Q: The target is the potassium binding protein Kbp, and the site is a patch of short helices and neighbouring loops.

Its sequence is: MGLFDFVKDAGESVLDFLTPGRAHADDLKKHIENVGLGNPNVQISVEGDRKVVVSGQVASQEEKEKILLALGNIKGIEQVDDQITVGGGGSGSGGSGGGTPEPQPRFVTVKSGDTLGGIARAVYGDAGQFQKIFKANQPMLKSPDRIYPGQVLRIPD

The starting minibinder is: DLNLSEEELKELGEEAVEQFMAIFEARKDEGSFDDVLDATDAEFNADFEKKYGKDILDKIYEMPGPRYNPYYAALRAAQ

Modelled complex:
Amino acid sequence: MGLFDFVKDAGESVLDFLTPGRAHADDLKKHIENVGLGNPNVQISVEGDRKVVVSGQVASQEEKEKILLALGNIKGIEQVDDQITVGGGGSGSGGSGGGTPEPQPRFVTVKSGDTLGGIARAVYGDAGQFQKIFKANQPMLKSPDRIYPGQVLRIPD
Amino acid sequence: DLNLSEEELKELGEEAVEQFMAIFEARKDEGSFDDVLDATDAEFNADFEKKYGKDILDKIYEMPGPRYNPYYAALRAAQ
């Protein structure tokens, strides 16, 4: 559970126009399905023009974080409110599901001129570990060279 | 430690791609794509680092796209 900030003018061009007081939840849900993160147990709503609220249930912390980034990296979105429960819990308290807690990955916002190798050099001291970043951001990231300034990426351990 | 111009680094990146892809092609029947890619990456890194050092290897992996980055080249070829 939590509120995440994103760069408004960066991201995928999914939404044509958000009118005040209108929700484009279907467009957002289609986007999630198109990138390969479709989940019938996840609900998406829009508050105002630039905030997305996401609720429901996912199987893992990794799936949750990927959904949050796929939504937050949409052009025009500034905030994503995470109300998702991990591990099959519904609208109950927001603890993690059963099993061992997954490590919390770091998040990085891509800067102009960055490559995954450069980011890996900065965070791991080893540019060759960029494939970990690439895999941690699939399926939203179709290839390791298709990143852009303002994009938020998961950085695994 | 080598001081390379931008042009020299790009030439070295092209050589790195050629070297990586040669190893990859030689190994491609040894297992799944992912297993072959992992084995190729390990062999290439060891050979390249021994010859040019870690700093140059890092610079190659910082390069954008498949022209100069051998891992990207292998991923492109699998499509």
């Amino acid at each position: 559970m939590g509120l995440f900030d994103f760069v408004k003018d960066a991201g995928e061009s999914v939404l044509d126009f958000l009118t005040p007081g209108r929700a484009h939840a279907d467009d957002l849900k289609k986007h999630i399905e198109n990138v390969g993160l479709g989940n019938p147990n996840v609900q998406i709503s829009v508050e105002g023009d630039r905030k997305v609220v996401v609720s429901g249930q996912v199987a893992s912390q990794e799936e949750k974080e990927k959904i949050l980034l796929a939504l937050g990296n949409i052009k025009g979105i500034e905030q994503v409110d995470d109300q998702i429960t991990v591990g099959g819990g519904g609208s109950g308290s927001g603890g993690s599901g059963g099993g061992t807690p997954e490590p919390q990955p770091r998040f990085v916002t891509v800067k102009s001129g960055d490559t995954l190798g450069g980011i890996a050099r900065a965070v791991y001291g080893d540019a060759g570990q960029f494939q970990k970043i690439f895999k941690a951001n699939q399926p939203m990231l179709k290839s390791p060279d298709r990143i852009y300034p303002g994009q938020v990426l998961r950085i695994p351990d | 430690d080598l001081n390379l111009s931008e042009e020299e680094l790009k030439e070295l990146g092209e050589e790195a791609v050629e070297q990586f892809m040669a190893i990859f092609e030689a190994r491609k029947d040894e297992g799944s794509f992912d297993d072959v890619l992992d084995a190729t990456d390990a062999e290439f890194n060891a050979d390249f680092e021994k010859k040019y050092g870690k700093d140059i290897l890092d610079k190659i992996y910082e390069m954008p796209g498949p022209r100069y980055n051998p891992y990207y080249a292998a991923l492109r070829a699998a499509q």

How do the two meet?

A: All structures and outcomes here are computed, not measured. On the binder's third helix, K54 and D58 form salt bridges with the target's D126 and R121, while Y61 lies against A127, G128 and F130. On its fourth helix, Y71, Y72 and L75 cover the target around F130, F134 and P144. Throughout, positions up to 79 are the binder's and those above 100 are the target's.

Q: What does D58→E do, in the third helix?

A: The modelled interface deteriorates. D58 pairs with the target's R121 and hydrogen-bonds to the backbone of A127, whereas the variant has no reliable placement. Glutamate keeps the charge but adds a carbon, so reach may matter here.

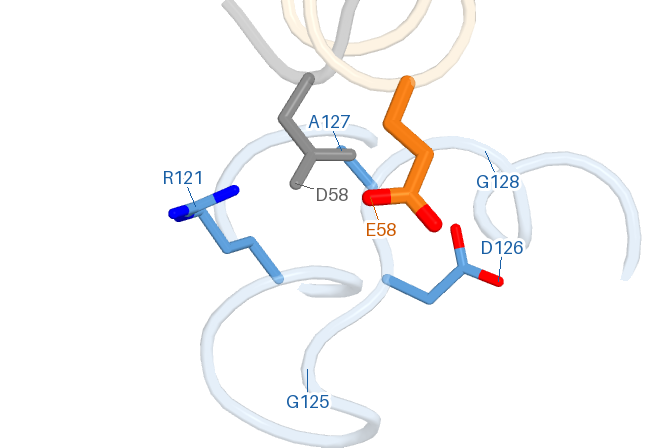
D58→E, with the old side chain gray, the new one orange, and target residues including R121, D126 and A127 blue. Dashes in these pictures mark polar contacts in a single prediction; the discussion ignores those that don't recur across predictions.

Q: And D58→L?

A: With leucine, too, the modelled interface deteriorates, and the docking is uncertain. Leucine removes a negative charge near the target's D126, but its side chain can make neither the salt bridge nor the hydrogen bond.

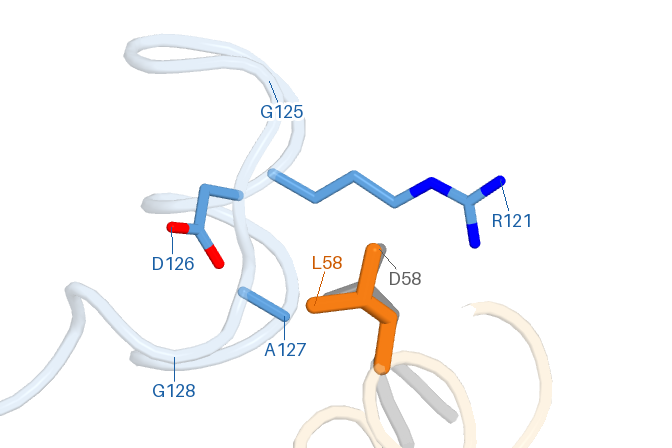
D58→L beside the target's R121, D126 and A127.

Q: What about D55→E, a turn earlier?

A: The modelled interface is essentially unchanged, so the starting design remains the baseline. D55 only grazes R121, and glutamate finds no lasting contact, so there seems little to gain or lose.

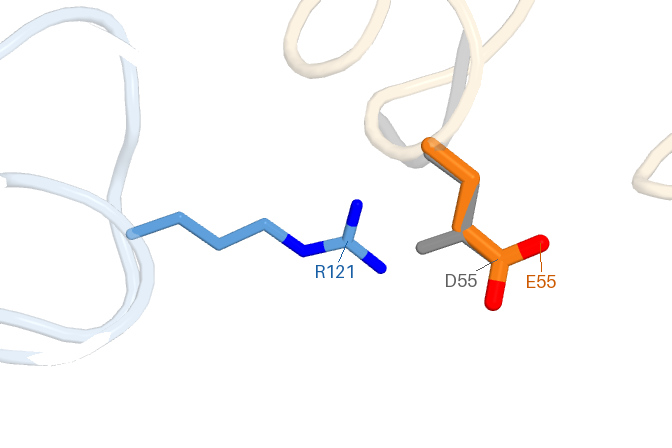
D55→E with the target's R121.

Q: How does Y61→H fare, in the same helix?

A: It makes the modelled interface deteriorate. Tyrosine rests on A127, G128 and F130, and with histidine the binder cannot be placed with confidence. Glycine leaves the target's backbone exposed, and a smaller, more polar ring probably covers that surface less well.

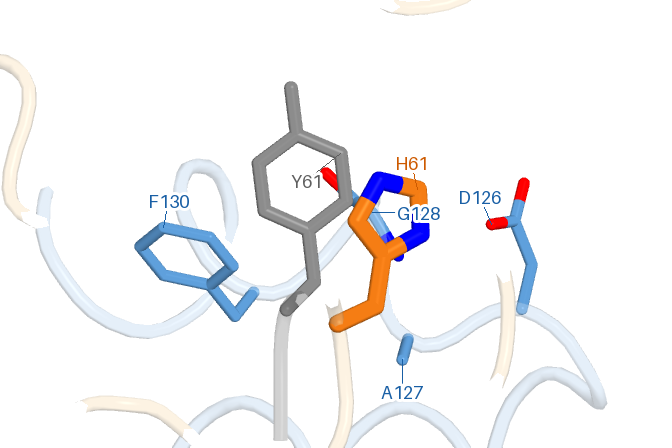
Y61→H laid onto the earlier design's pose, with the target's A127, G128 and F130.

Q: What comes of M63→L, in the loop after that helix?

A: The modelled interface improves, and this variant becomes the baseline. Methionine has no consistent contact, while leucine brushes T115, and the binder's P66 now rests against D145. With so little direct contact, the branched side chain may help by settling the loop.

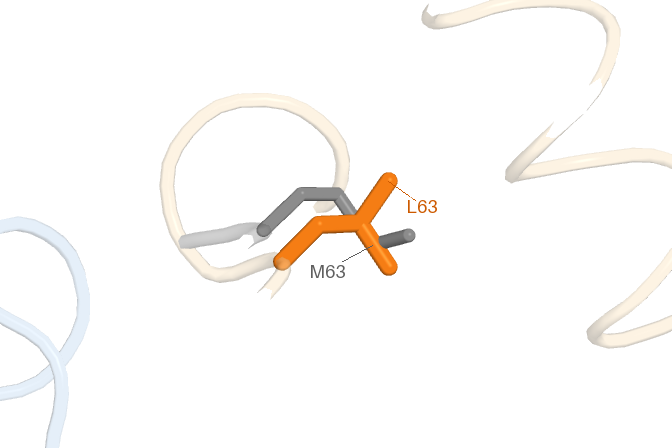
M63→L, with no target residue close enough to be drawn.

Q: And P64→Q, next door?

A: Here the modelled interface deteriorates sharply. Proline only skims T115, yet its replacement leaves no dependable pose. That contact hardly explains the loss, but proline restricts the backbone and may hold the loop in a useful shape.

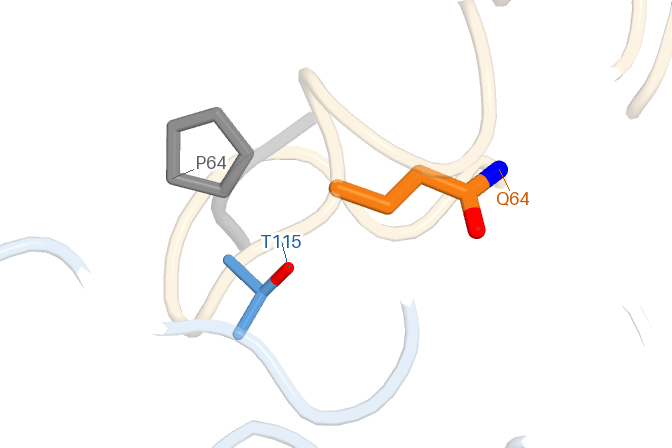
P64→Q laid onto the earlier design's pose, with the target's T115.

Q: What happens with L63→E?

A: The modelled interface deteriorates, so leucine stays. Its light touch on T115 gives way to an uncertain placement. Since both methionine and leucine do better than glutamate, this position may prefer a nonpolar side chain.

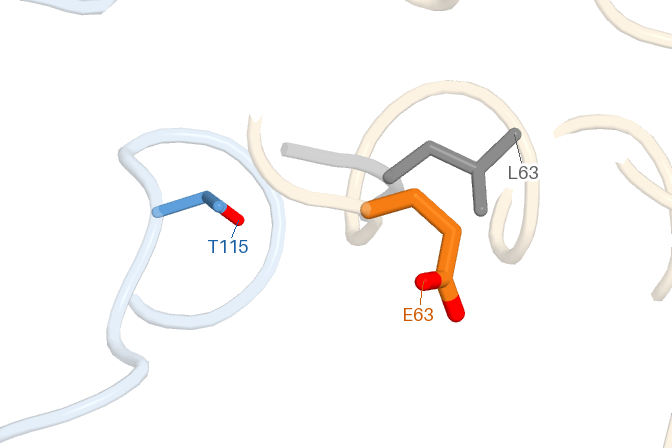
L63→E near the target's T115.

Q: Back in the third helix, what does K54→Y do?

A: It causes a large deterioration in the modelled interface. Lysine forms a salt bridge with D126, and the tyrosine variant has no convincing pose. The positive charge may also offset repulsion between D126 and the binder's D58, which a neutral ring cannot do.

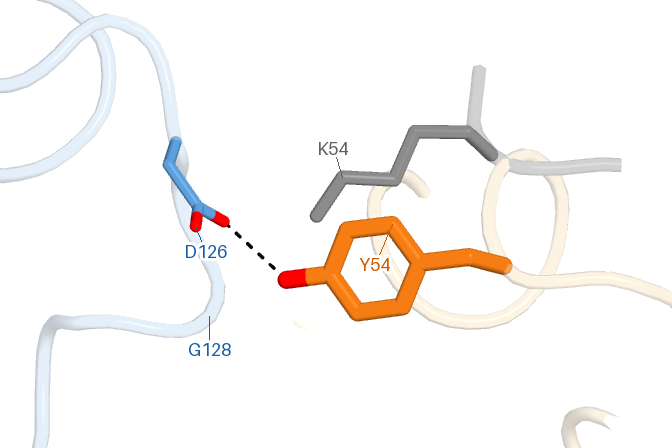
K54→Y with the target's D126 and G128.

Q: How about I60→F, in that helix too?

A: The modelled interface deteriorates. Neither side chain keeps contact with the target, but the binder's Y72 loses F130 and picks up S143. The bulkier ring may alter the binder's internal packing and so shift the residues facing Kbp.

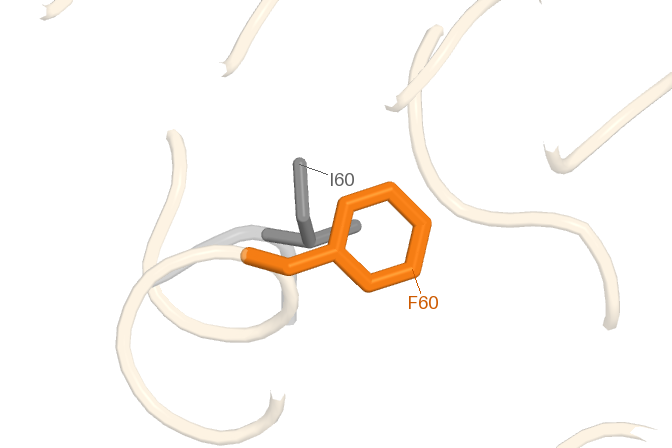
I60→F, with no target residue near enough to be shown.

Q: What follows from E62→D, at the end of that helix?

A: A steep deterioration of the modelled interface. In this baseline, E62 makes a backbone hydrogen bond to T115 and lies against R121 in a salt bridge. The variant cannot be placed reliably. Aspartate has the same charge, so it may simply be too short to meet the arginine in the same way.

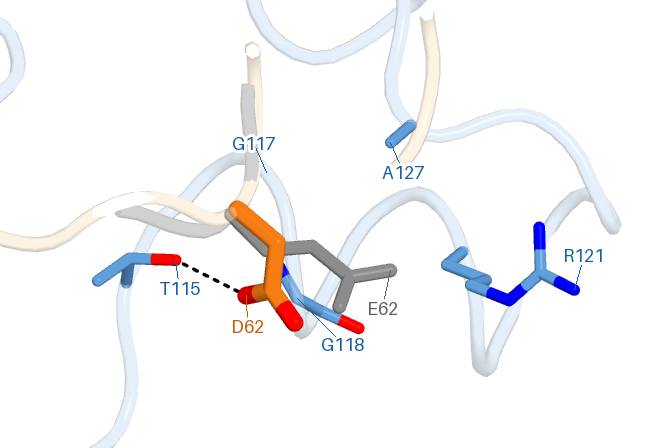
E62→D among the target's T115, G118 and R121.

Q: How does D58→E fare now that the baseline carries L63?

A: The modelled interface deteriorates greatly, and no clear pose emerges. D58 no longer pairs with R121 in this baseline, but it still touches A127 and hydrogen-bonds to its backbone. That suggests the longer side chain fits poorly around this bond.

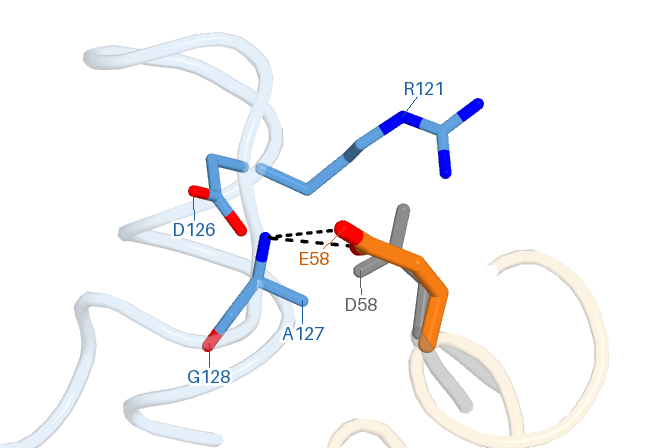
D58→E with the target's R121, D126, A127 and G128.

Q: And D58→L on this baseline?

A: Again the modelled interface deteriorates severely, with the docking left in doubt. Leucine is close to aspartate in shape but cannot accept the hydrogen bond from A127. Together, the swaps suggest that position 58 needs both short reach and a polar tip.

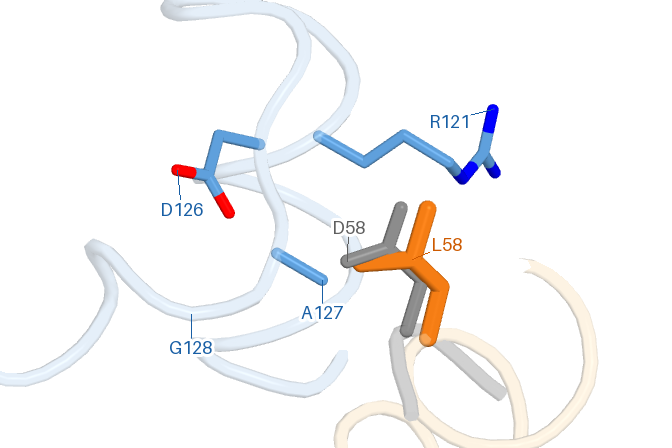
D58→L with the target's R121, D126, A127 and G128.

Q: In the fourth helix, what does Y71→W do?

A: It improves the modelled interface and joins L63 in the baseline. Tryptophan keeps tyrosine's contacts with F130 and Q131, extends to F134 and hydrogen-bonds to Q131. A salt bridge between the binder's D38 and K135 is lost, but fuller coverage of the two phenylalanines apparently outweighs it.

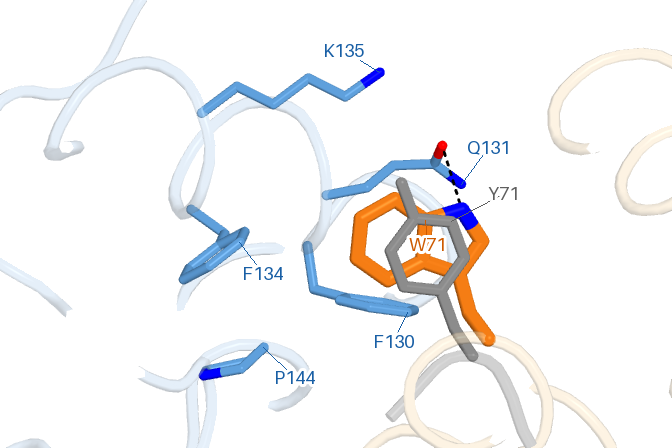
Y71→W against the target's F130, Q131 and F134.

Q: What about N69→W, in the loop just before that helix?

A: The modelled interface deteriorates badly. Asparagine sits against F130, while the variant has no trustworthy placement. There may be no room for another large ring where Y61, W71 and Y72 already surround that phenylalanine.

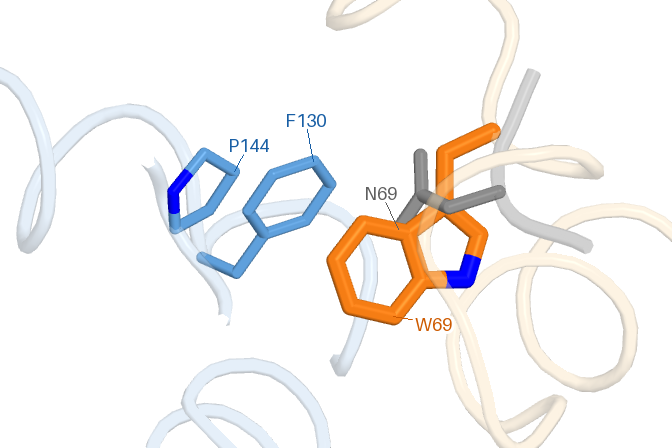
N69→W near the target's F130 and P144.

Q: And Y72→V, in the fourth helix?

A: The modelled interface improves greatly, making this the new baseline. Valine still touches P144 and D145 but gives up tyrosine's contact with F130 and its hydrogen bond to the backbone of P144. The binder's P66 also leaves D145. In return, W71 reaches P144, L75 meets S143, and R76 forms a salt bridge with D145. The smaller side chain probably lets the whole helix sit closer to this target loop.

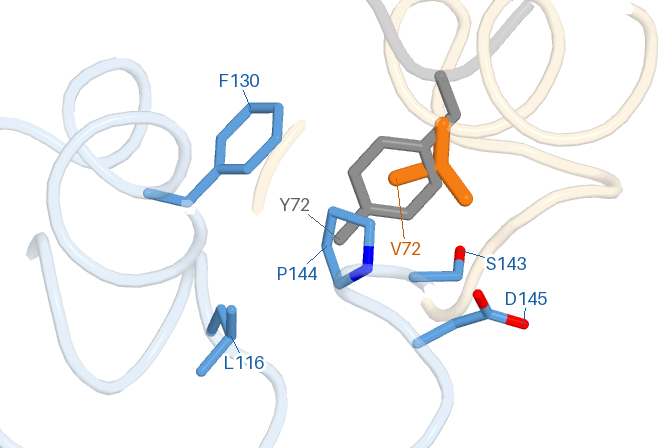
Y72→V with the target's F130, S143, P144 and D145.

Q: What does Q79→H do, at the binder's C terminus?

A: The modelled interface deteriorates. Glutamine hydrogen-bonds to the backbone of K142, and histidine holds no lasting contact. W71 loses P144 and its hydrogen bond to Q131, and L75 loses S143, although D38 and W71 both pick up K135. The flexible amide may help pin the end of the binder in place.

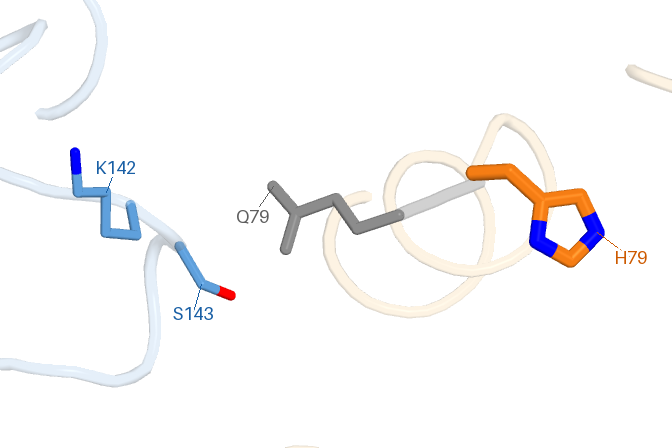
Q79→H beside the target's K142 and S143.

Q: How does the charge reversal E62→K turn out?

A: The modelled interface deteriorates by a wide margin. Lysine keeps the backbone hydrogen bond to T115 and the contact with R121, and adds G118 and A127. However, the binder's D41 and W71 both lose their hydrogen bonds to Q131, and W71 leaves P144, while D38 and W71 gain K135. E62 has no salt bridge in this baseline, but a positive charge beside R121 may still be unfavorable enough to shift the binder.

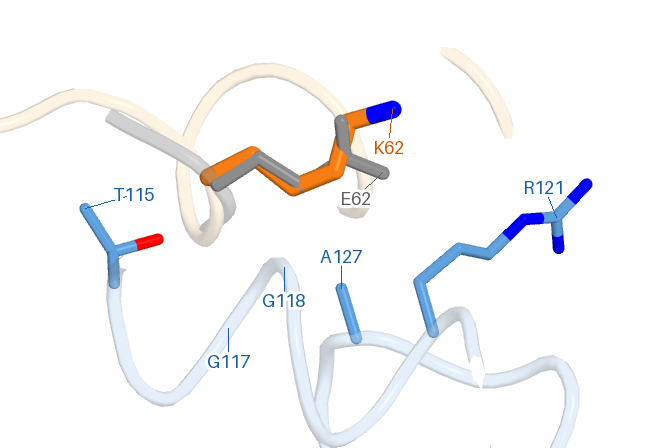
E62→K among the target's T115, G118, R121 and A127.

Q: What happens with W71→V?

A: The deterioration in the modelled interface is large. Tryptophan spans F130, Q131, F134 and P144, and with valine the pose is unresolved. Valine is probably too small to cover that surface, and its side chain cannot hydrogen-bond to Q131.

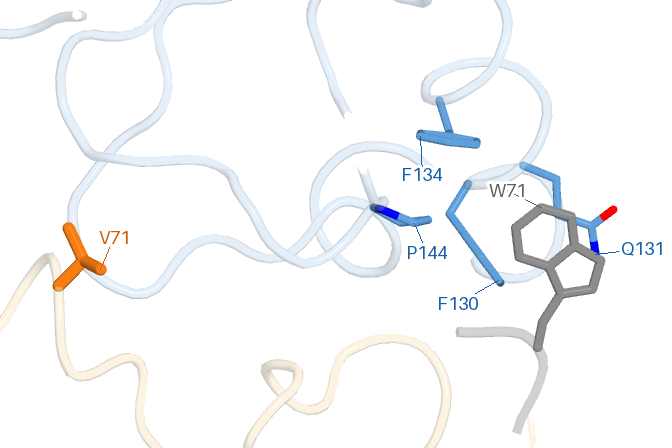
W71→V laid onto the earlier design's pose, with the target's F130, Q131, F134 and P144.

Q: And E62→P?

A: The modelled interface deteriorates heavily, leaving no reliable docking. Proline lacks glutamate's reach toward R121, and its ring may distort the end of the helix, where the backbone hydrogen-bonds to T115.

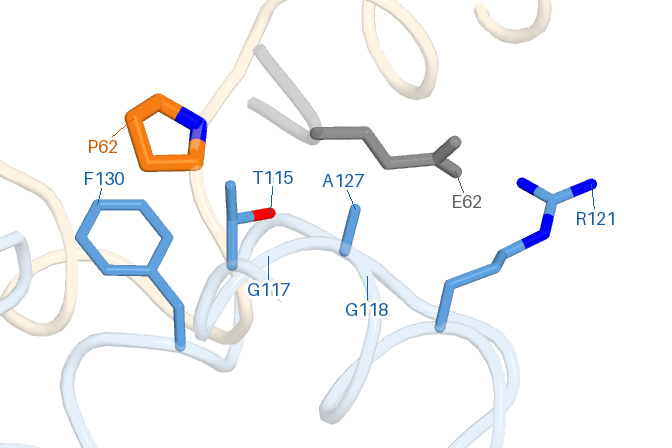
E62→P among the target's T115, G117, G118 and R121.

Q: Which design comes out best overall?

A: The one carrying M63→L + Y71→W + Y72→V. Its modelled interface improves greatly on the starting one and is predicted with confidence.

Its sequence is: DLNLSEEELKELGEEAVEQFMAIFEARKDEGSFDDVLDATDAEFNADFEKKYGKDILDKIYELPGPRYNPWVAALRAAQ

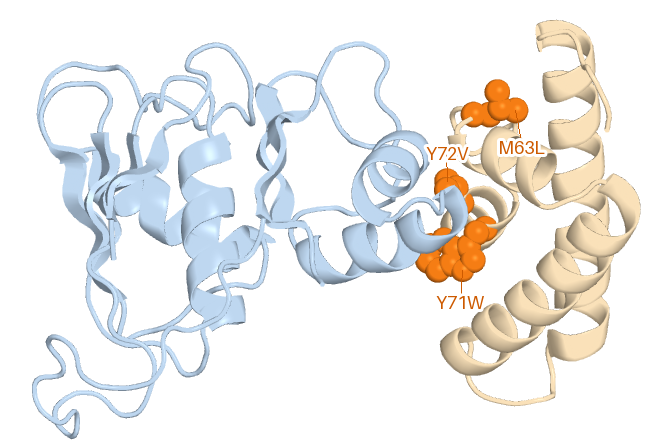
The whole final complex, with the target pale blue, the binder pale orange, and the side chains that differ from the start as orange spheres.

Q: What does this target want from a binder?

A: The predictions favor aromatic cover around the target's F130 and F134, from tyrosine at binder position 61 and tryptophan at 71. Beside them, they favor a small valine at 72, which appears to let L75 and R76 settle against the loop from S143 to D145. Glutamine suits position 79, where it reaches the backbone of K142.

Along the third helix, both charge and length seem to count: lysine at 54 for D126, the short aspartate at 58 for the backbone of A127, and the longer glutamate at 62 beside R121. In the connecting loop, leucine at 63 and proline at 64 are preferred despite making little contact.

The predictions argue against added bulk at 60 or 69, smaller side chains at 61 or 71, loss of the positive charge at 54, a longer or nonpolar side chain at 58, and a shorter acid, a positive charge or proline at 62.